# Shaping a nanobody against an ArsR/SmtB family regulator

The target is an ArsR/SmtB family metalloregulatory transcription factor from Chloroflexota, possibly just one domain of it.

Target sequence: MNPVQLDADRLAAMLRALSNPVRLEIIRTLAHVGEQQCIDLTRETDLAQSTVSEHLRVLKDAGLIQPCGPGPRSGYCIRADALLWLKQALIAL

The binder is a 114-residue nanobody. Both chains are numbered sequentially, without an antibody numbering scheme.

Starting nanobody: QVQLVETGGGLVQPGGSLRLSCTASGFTIKYYIMTWYRQAPGKQRELVAVISSSGRIRNYTDSVRGRFTISRDNTKNMVYLQMNSLKPEDTAVYYCNVEGSDSWGQGTQVTVSS

The predicted pose of the binder on its target:
């Protein structure tokens, strides 16, 4: 295995973003359905729209998810490369 | 050891409704993502709906969005799929699954016939 360069700032930012049960639930669901599936989390949840938007912002700013889909019905999908990087960084600890 | 038993399938006319049930045994579903898949003859198994462990997050493949509703009752260890406005293309064997495991039940047949 080639060593993964440990970017401690990136790892810490991702861990902070995942340090919340709702955001963990979002990430697990997006990872389960895969990068090609776009989920409109504002329509398919029992959370308030403003709460969902804040969680999505945190996950996006950490580089874990990306917007997909057109216009006002934007959804999100997992960034599979970022998730893979995170898994490898944790293994390298 | 893990068992998932699907029930509630049947023959319905287009526009009809069915409610599928998935009973889990050998584990508790409380902490797991649960999923409905379907497989029509000669086709690959496809994702239909997914529900997060708490039930707060749900998603659907585009062809069923607005017609199907996934739900769960963690106290009864059950997952459901309410299927409304059924179409002939919904004809398939429906399977529930825990977090993408390779353990599958027998499924339940849904047939929508004009």
């Amino acid at each position: 295995m080639n060593p993964v360069q440990l970017d401690a700032d990136r790892l810490a930012a991702m861990l902070r973003a995942l340090s919340n049960p709702v955001r963990l639930e979002i990430i697990r669901t997006l990872a389960h359905v895969g990068e090609q599936q776009c989920i409109d989390l504002t329509r398919e949840t029992d959370l308030a729209q403003s709460t969902v938007s804040e969680h999505l912002r945190v996950l996006k700013d950490a580089g874990l998810i990306q917007p997909c889909g057109p216009g006002p019905r934007s959804g999100y999908c997992i960034r599979a490369d970022a998730l893979l990087w995170l898994k490898q960084a944790l293994i390298a600890l | 050891q893990v068992q998932l038993v699907e029930t509630g399938g049947g023959l319905v006319q287009p526009g009809g409704s069915l409610r599928l049930s998935c009973t889990a045994s050998g584990f508790t579903i409380k902490y797991y993502i649960m999923t409905w898949y379907r497989q029509a003859p000669g086709k690959q198994r496809e994702l239909v709906a997914v529900i997060s462990s708490s039930g707060r997050i749900r998603n659907y493949t585009d062809s069923v969005r607005g017609r199907f509703t996934i739900s769960r009752d963690n106290t009864k260890n059950m997952v459901y799929l309410q299927m409304n406005s059924l179409k002939p293309e919904d004809t398939a064997v429906y399977y529930c699954n825990v977090e993408g495991s390779d353990s599958w039940g027998q499924g339940t047949q849904v047939t929508v016939s004009s």

The site combines a target helix carrying E25, R28, T29, H32 and V33 with a loop region carrying I39, E44, T45 and D46. All structures and outcomes here are computed, and none has been checked by experiment. Each round mutates the working design, the best so far, and is compared with it.

## Round 1

Would ordering N59F give a better predicted binder?

Result: Yes, a better one. In CDR2, N59 rests only against target I39, while phenylalanine also reaches V33 and Q37. The ring probably suits this largely nonpolar patch better than an amide. N59F joins the working design.

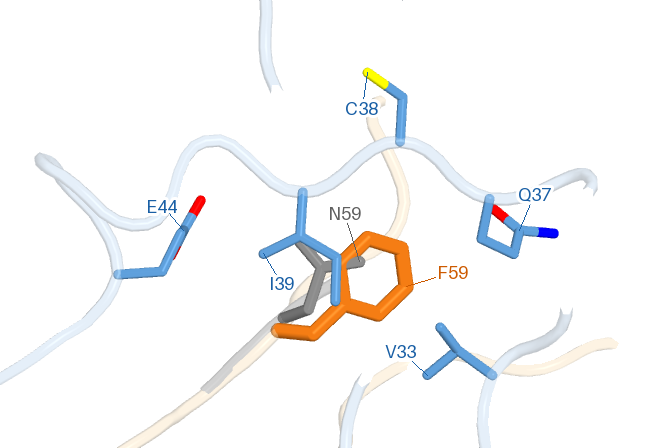
N59F near target V33, Q37 and I39, with the old side chain gray, the new one orange and target residues blue. In every panel, a dashed line is a polar contact in that particular model; the description keeps to bonds found in a majority of the models.

## Round 2

Is S52L predicted to hurt or help binding?

Result: It hurts badly. S52 in CDR2 hydrogen-bonds to target E25, which leucine's side chain cannot do. The variant has no reliable pose, so its contacts are unknown. Serine stays.

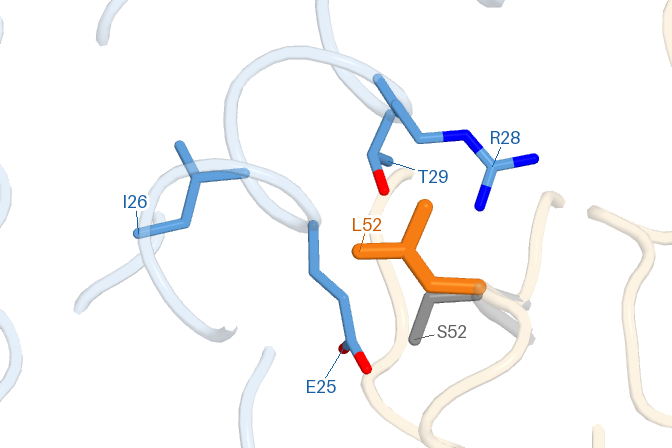
S52L laid onto the earlier pose, near target E25, R28 and T29.

## Round 3

With V50Y, does predicted binding drop?

Result: Yes, steeply. V50 in CDR2 sits against target H32 and V33. No convincing pose emerges with tyrosine, which may be too bulky here. Valine stays.

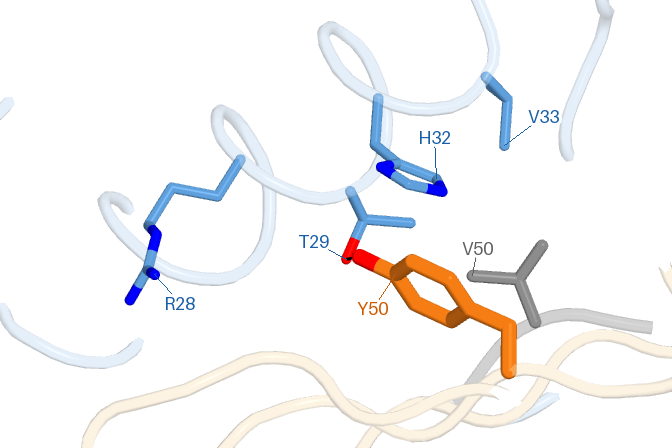
V50Y near target H32 and V33.

## Round 4

Is predicted binding lost with G100L?

Result: No, it is roughly preserved. G100 in CDR3 only grazes target H32. Leucine packs against that histidine without clear benefit, so glycine remains.

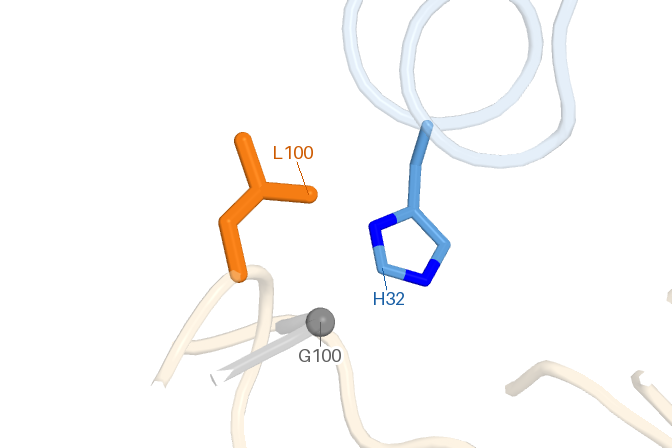
G100L beside target H32.

## Round 5

Would ordering Y31T with I57N improve predicted binding?

Result: No, it is far worse, and no dependable pose is found. Y31 in CDR1 starts with a backbone hydrogen bond to target R28, while I57 in CDR2 lies against E25, I26 and T29. Making that packed side chain polar is a plausible cost, but the effects cannot be separated. Neither mutation is kept.

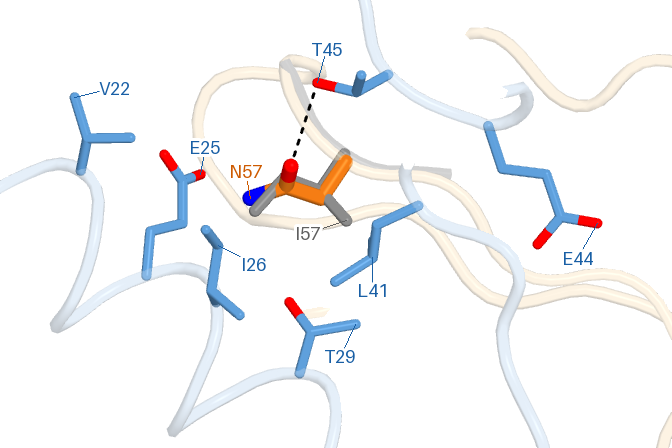
I57N near target E25, I26 and T29.

## Round 6

Are S53N and S54T together expected to hurt or help binding?

Result: They help. CDR2 position 53 only brushes target E25 and R28, before and after. T54 keeps serine's hydrogen bond to E25 and adds packing against it, perhaps through its extra methyl group. Credit belongs to the pair, and both join the working design.

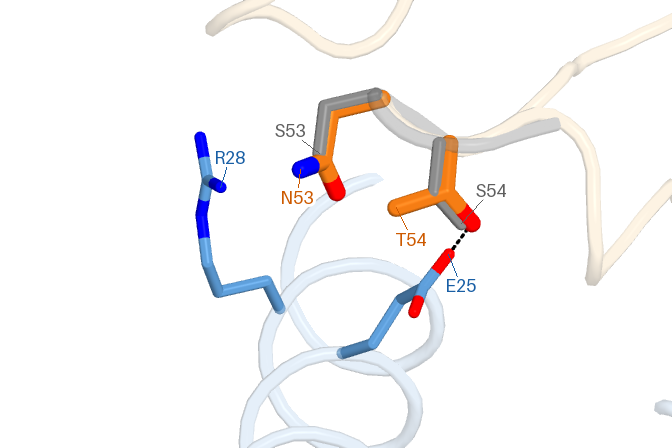
S53N and S54T near target E25 and R28.

## Round 7

With Y32M and S52T, does modelled binding drop?

Result: Yes, it drops. CDR1 position 32 hardly meets target R28 either way, and T52 retains the hydrogen bond and packing with E25. However, binder V50 loses target V33, and binder F59 loses target Q37. The interface may have shifted, though either mutation could be responsible. Both are discarded.

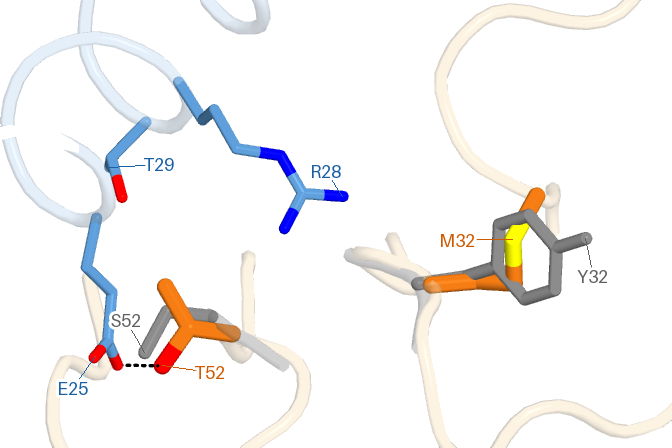
Y32M and S52T near target E25, R28 and T29.

## Round 8

Is predicted binding lost with G55I?

Result: No, it is gained. G55 in CDR2 scarcely reaches target E25 and D46. Isoleucine packs against target V22, E25 and L47, and its backbone hydrogen-bonds to E25 and D46. Binder N53 also engages E25, while binder R56 gives up its salt bridge there. Covering the nonpolar V22 and L47 probably helps outweigh that loss. G55I is carried forward.

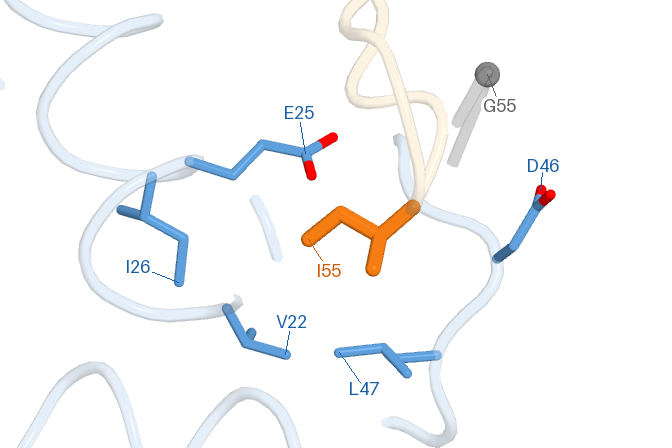
G55I near target V22, E25, D46 and L47, with the old binder laid onto the new pose.

## Round 9

Would ordering F59L give a better predicted binder?

Result: No, a much worse one. Leucine still meets target V33 and I39 but trades Q37 for T29. Binder V50 also loses V33, and binder I57 loses I39. Hydrophobicity alone seems insufficient without the ring's broad surface. Phenylalanine stays.

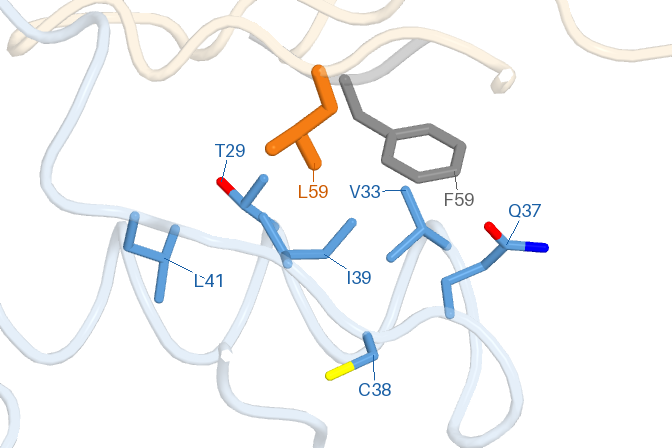
F59L near target T29, V33, Q37 and I39.

## Round 10

Is I57Y predicted to hurt or help binding?

Result: It hurts greatly. I57 nestles among target E25, I26, T29, I39, L41 and T45, whereas tyrosine keeps only T29, I39 and L41. Binder I33 and T35 also lose target H32. The ring probably fits poorly between helix and loop, and isoleucine stays.

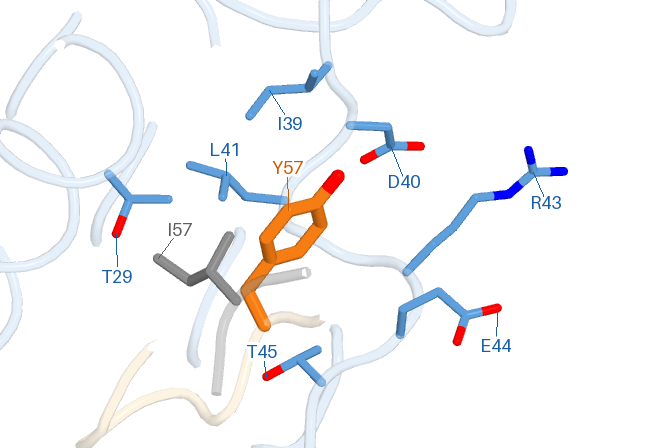
I57Y near target T29, I39, L41 and T45.

## Round 11

With S52A, does predicted binding drop?

Result: Yes, it falls. Alanine still touches target E25 but lacks the hydrogen bond, and neighboring contacts rearrange. Since alanine adds no bulk, the hydroxyl itself appears to matter. Serine is retained.

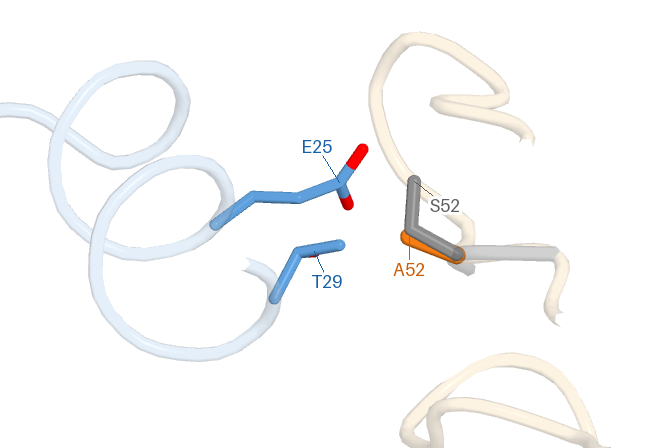
S52A near target E25 and T29.

## Round 12

Is modelled binding lost with I33T?

Result: Yes, it declines. Binder I33 in CDR1 lies across R28, T29 and H32 on the target helix. Threonine only skims T29 and H32, and is probably too short and polar to replace that packing. Isoleucine stays.

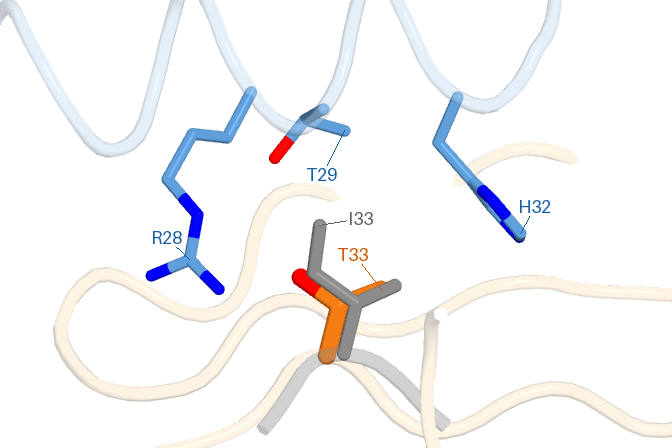
I33T near target R28, T29 and H32.

## Round 13

Would ordering Y31K give a better predicted binder?

Result: No, a roughly equivalent one. In the working design Y31 makes only glancing contact with target R28, as does lysine. The side chain seems peripheral, and tyrosine remains.

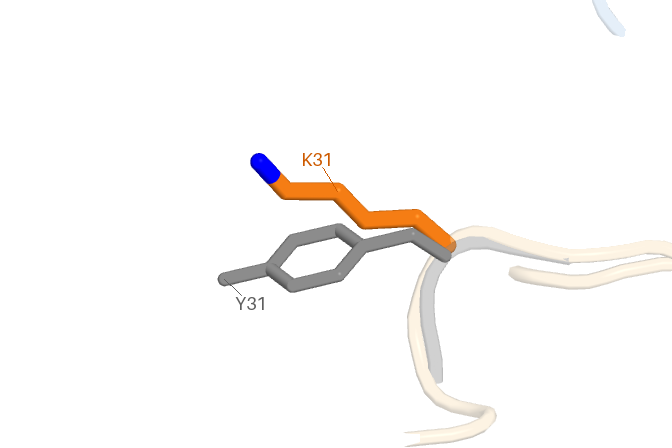
Y31K, with no target residue close enough to draw.

## Round 14

Is S52V expected to hurt or help binding?

Result: It hurts severely. Valine packs against target E25 and T29 but forfeits the hydrogen bond to E25. Binder T35 also loses its hydrogen bond to target H32. The larger penalty than with alanine suggests that branching adds to the cost of losing the hydroxyl. Serine stays.

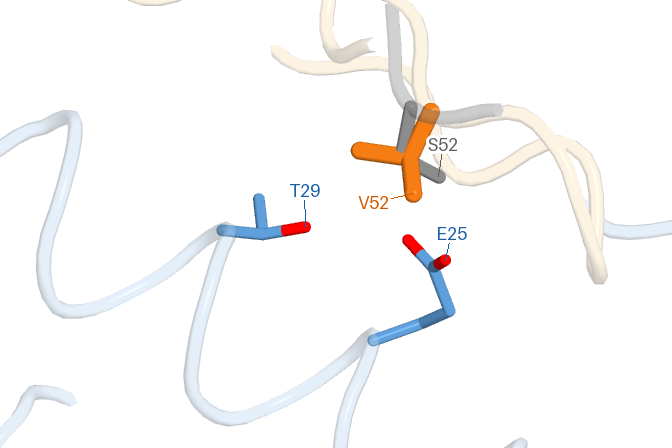
S52V near target E25 and T29.

## Round 15

With I33P, does predicted binding drop?

Result: Yes, it drops. Isoleucine's packing on target R28, T29 and H32 dwindles to faint contact with R28 and T29. Like threonine, proline probably lacks the reach, and it also constrains the backbone. It is not kept.

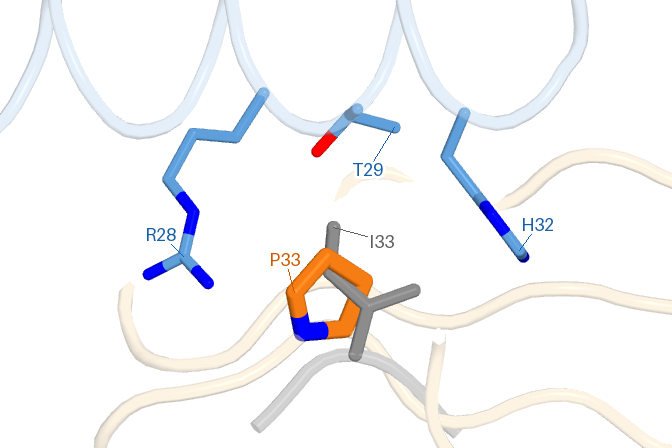
I33P near target R28, T29 and H32.

## Round 16

Is predicted binding lost with I57L?

Result: Yes, it declines. Leucine keeps target I26, T29 and L41 but lets go of E25, I39 and T45, and small gains elsewhere do not compensate. These side chains are isomers, so shape is the likely cause. Isoleucine remains.

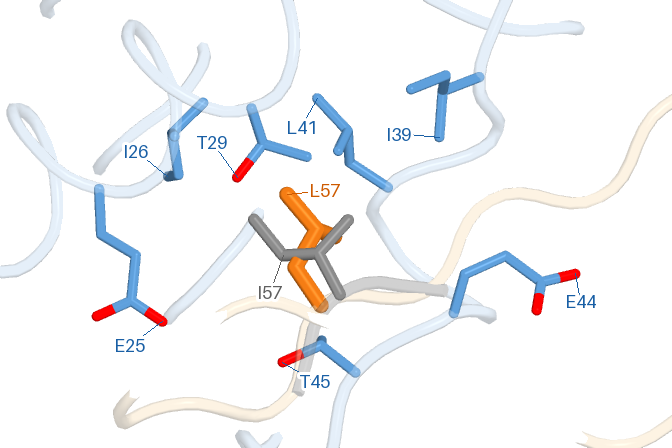
I57L near target I26, T29, I39 and L41.

## Round 17

Would ordering S52R with R56W improve predicted binding?

Result: No, it is much worse, with no trustworthy pose. The pair replaces the serine bonded to target E25 and the CDR2 arginine that now forms a salt bridge with target D46. Crowding and lost charge pairing could both contribute. Neither mutation is kept.

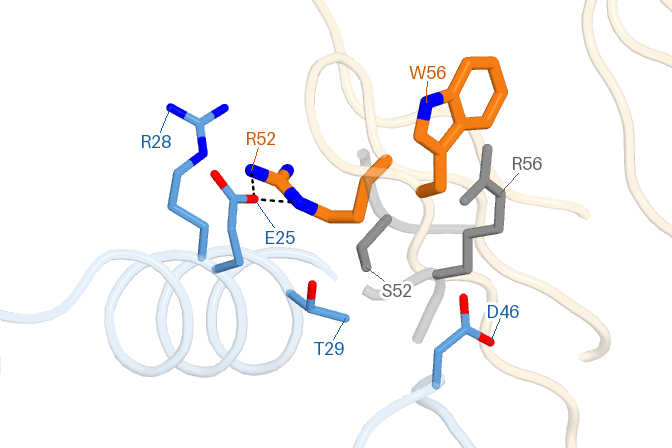
S52R and R56W near target E25 and D46.

## Round 18

Are S52L and R56G together predicted to hurt or help binding?

Result: They hurt heavily. L52 packs against target E25 and R28 without serine's hydrogen bond, and G56 loses arginine's salt bridge to D46. A new salt bridge from framework R65 to target E44 does not offset this. S52L alone is already very damaging in round 2, so the cost of R56G is unclear. Both are discarded.

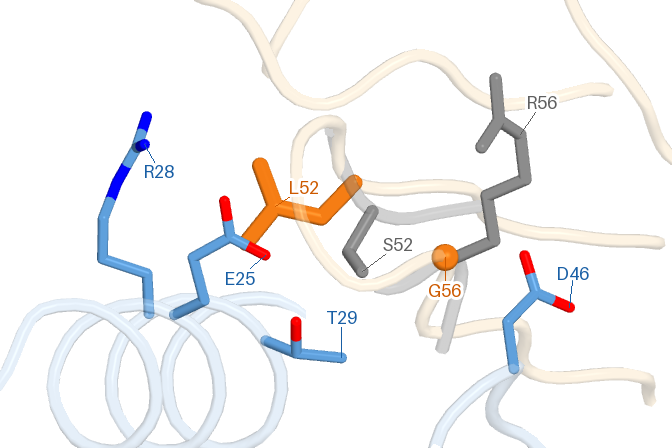
S52L and R56G near target E25, R28 and D46.

## What this target wants from a binder

The best design comes from round 8 and carries N59F, S53N, S54T and G55I. It is predicted to bind far better than the start, with a confidently modelled interface.

Final nanobody: QVQLVETGGGLVQPGGSLRLSCTASGFTIKYYIMTWYRQAPGKQRELVAVISNTIRIRFYTDSVRGRFTISRDNTKNMVYLQMNSLKPEDTAVYYCNVEGSDSWGQGTQVTVSS

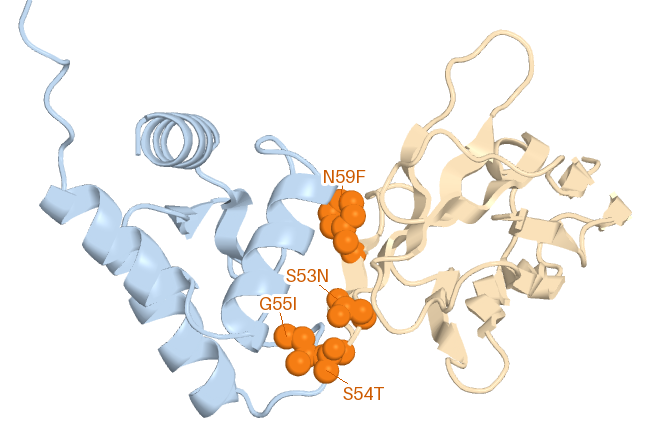
The final complex, with the target pale blue, the binder pale orange and side chains that differ from the start as orange spheres.

The predictions favor an interface carried mainly by CDR2, with hydrogen bonds from binder residues 52 to 55 converging on target E25. Position 52 appears to need serine's small size and hydroxyl, and N53 and T54 are favored as a pair.

Around this polar center, they favor well-fitted hydrophobic side chains: I55 against target V22 and L47, I57 between helix and loop, and aromatic F59 over target V33, Q37 and I39. Binder I33 and the compact V50 cover the helix near H32.

The model also pairs binder R56 and R58 with target D46, and binder E99 with target R28, though no round isolates these salt bridges.

The predictions argue against replacing S52, putting tyrosine at 50 or 57, shortening I33, or treating leucine as a stand-in for I57 or F59. The single changes at 31 and 100 make little difference.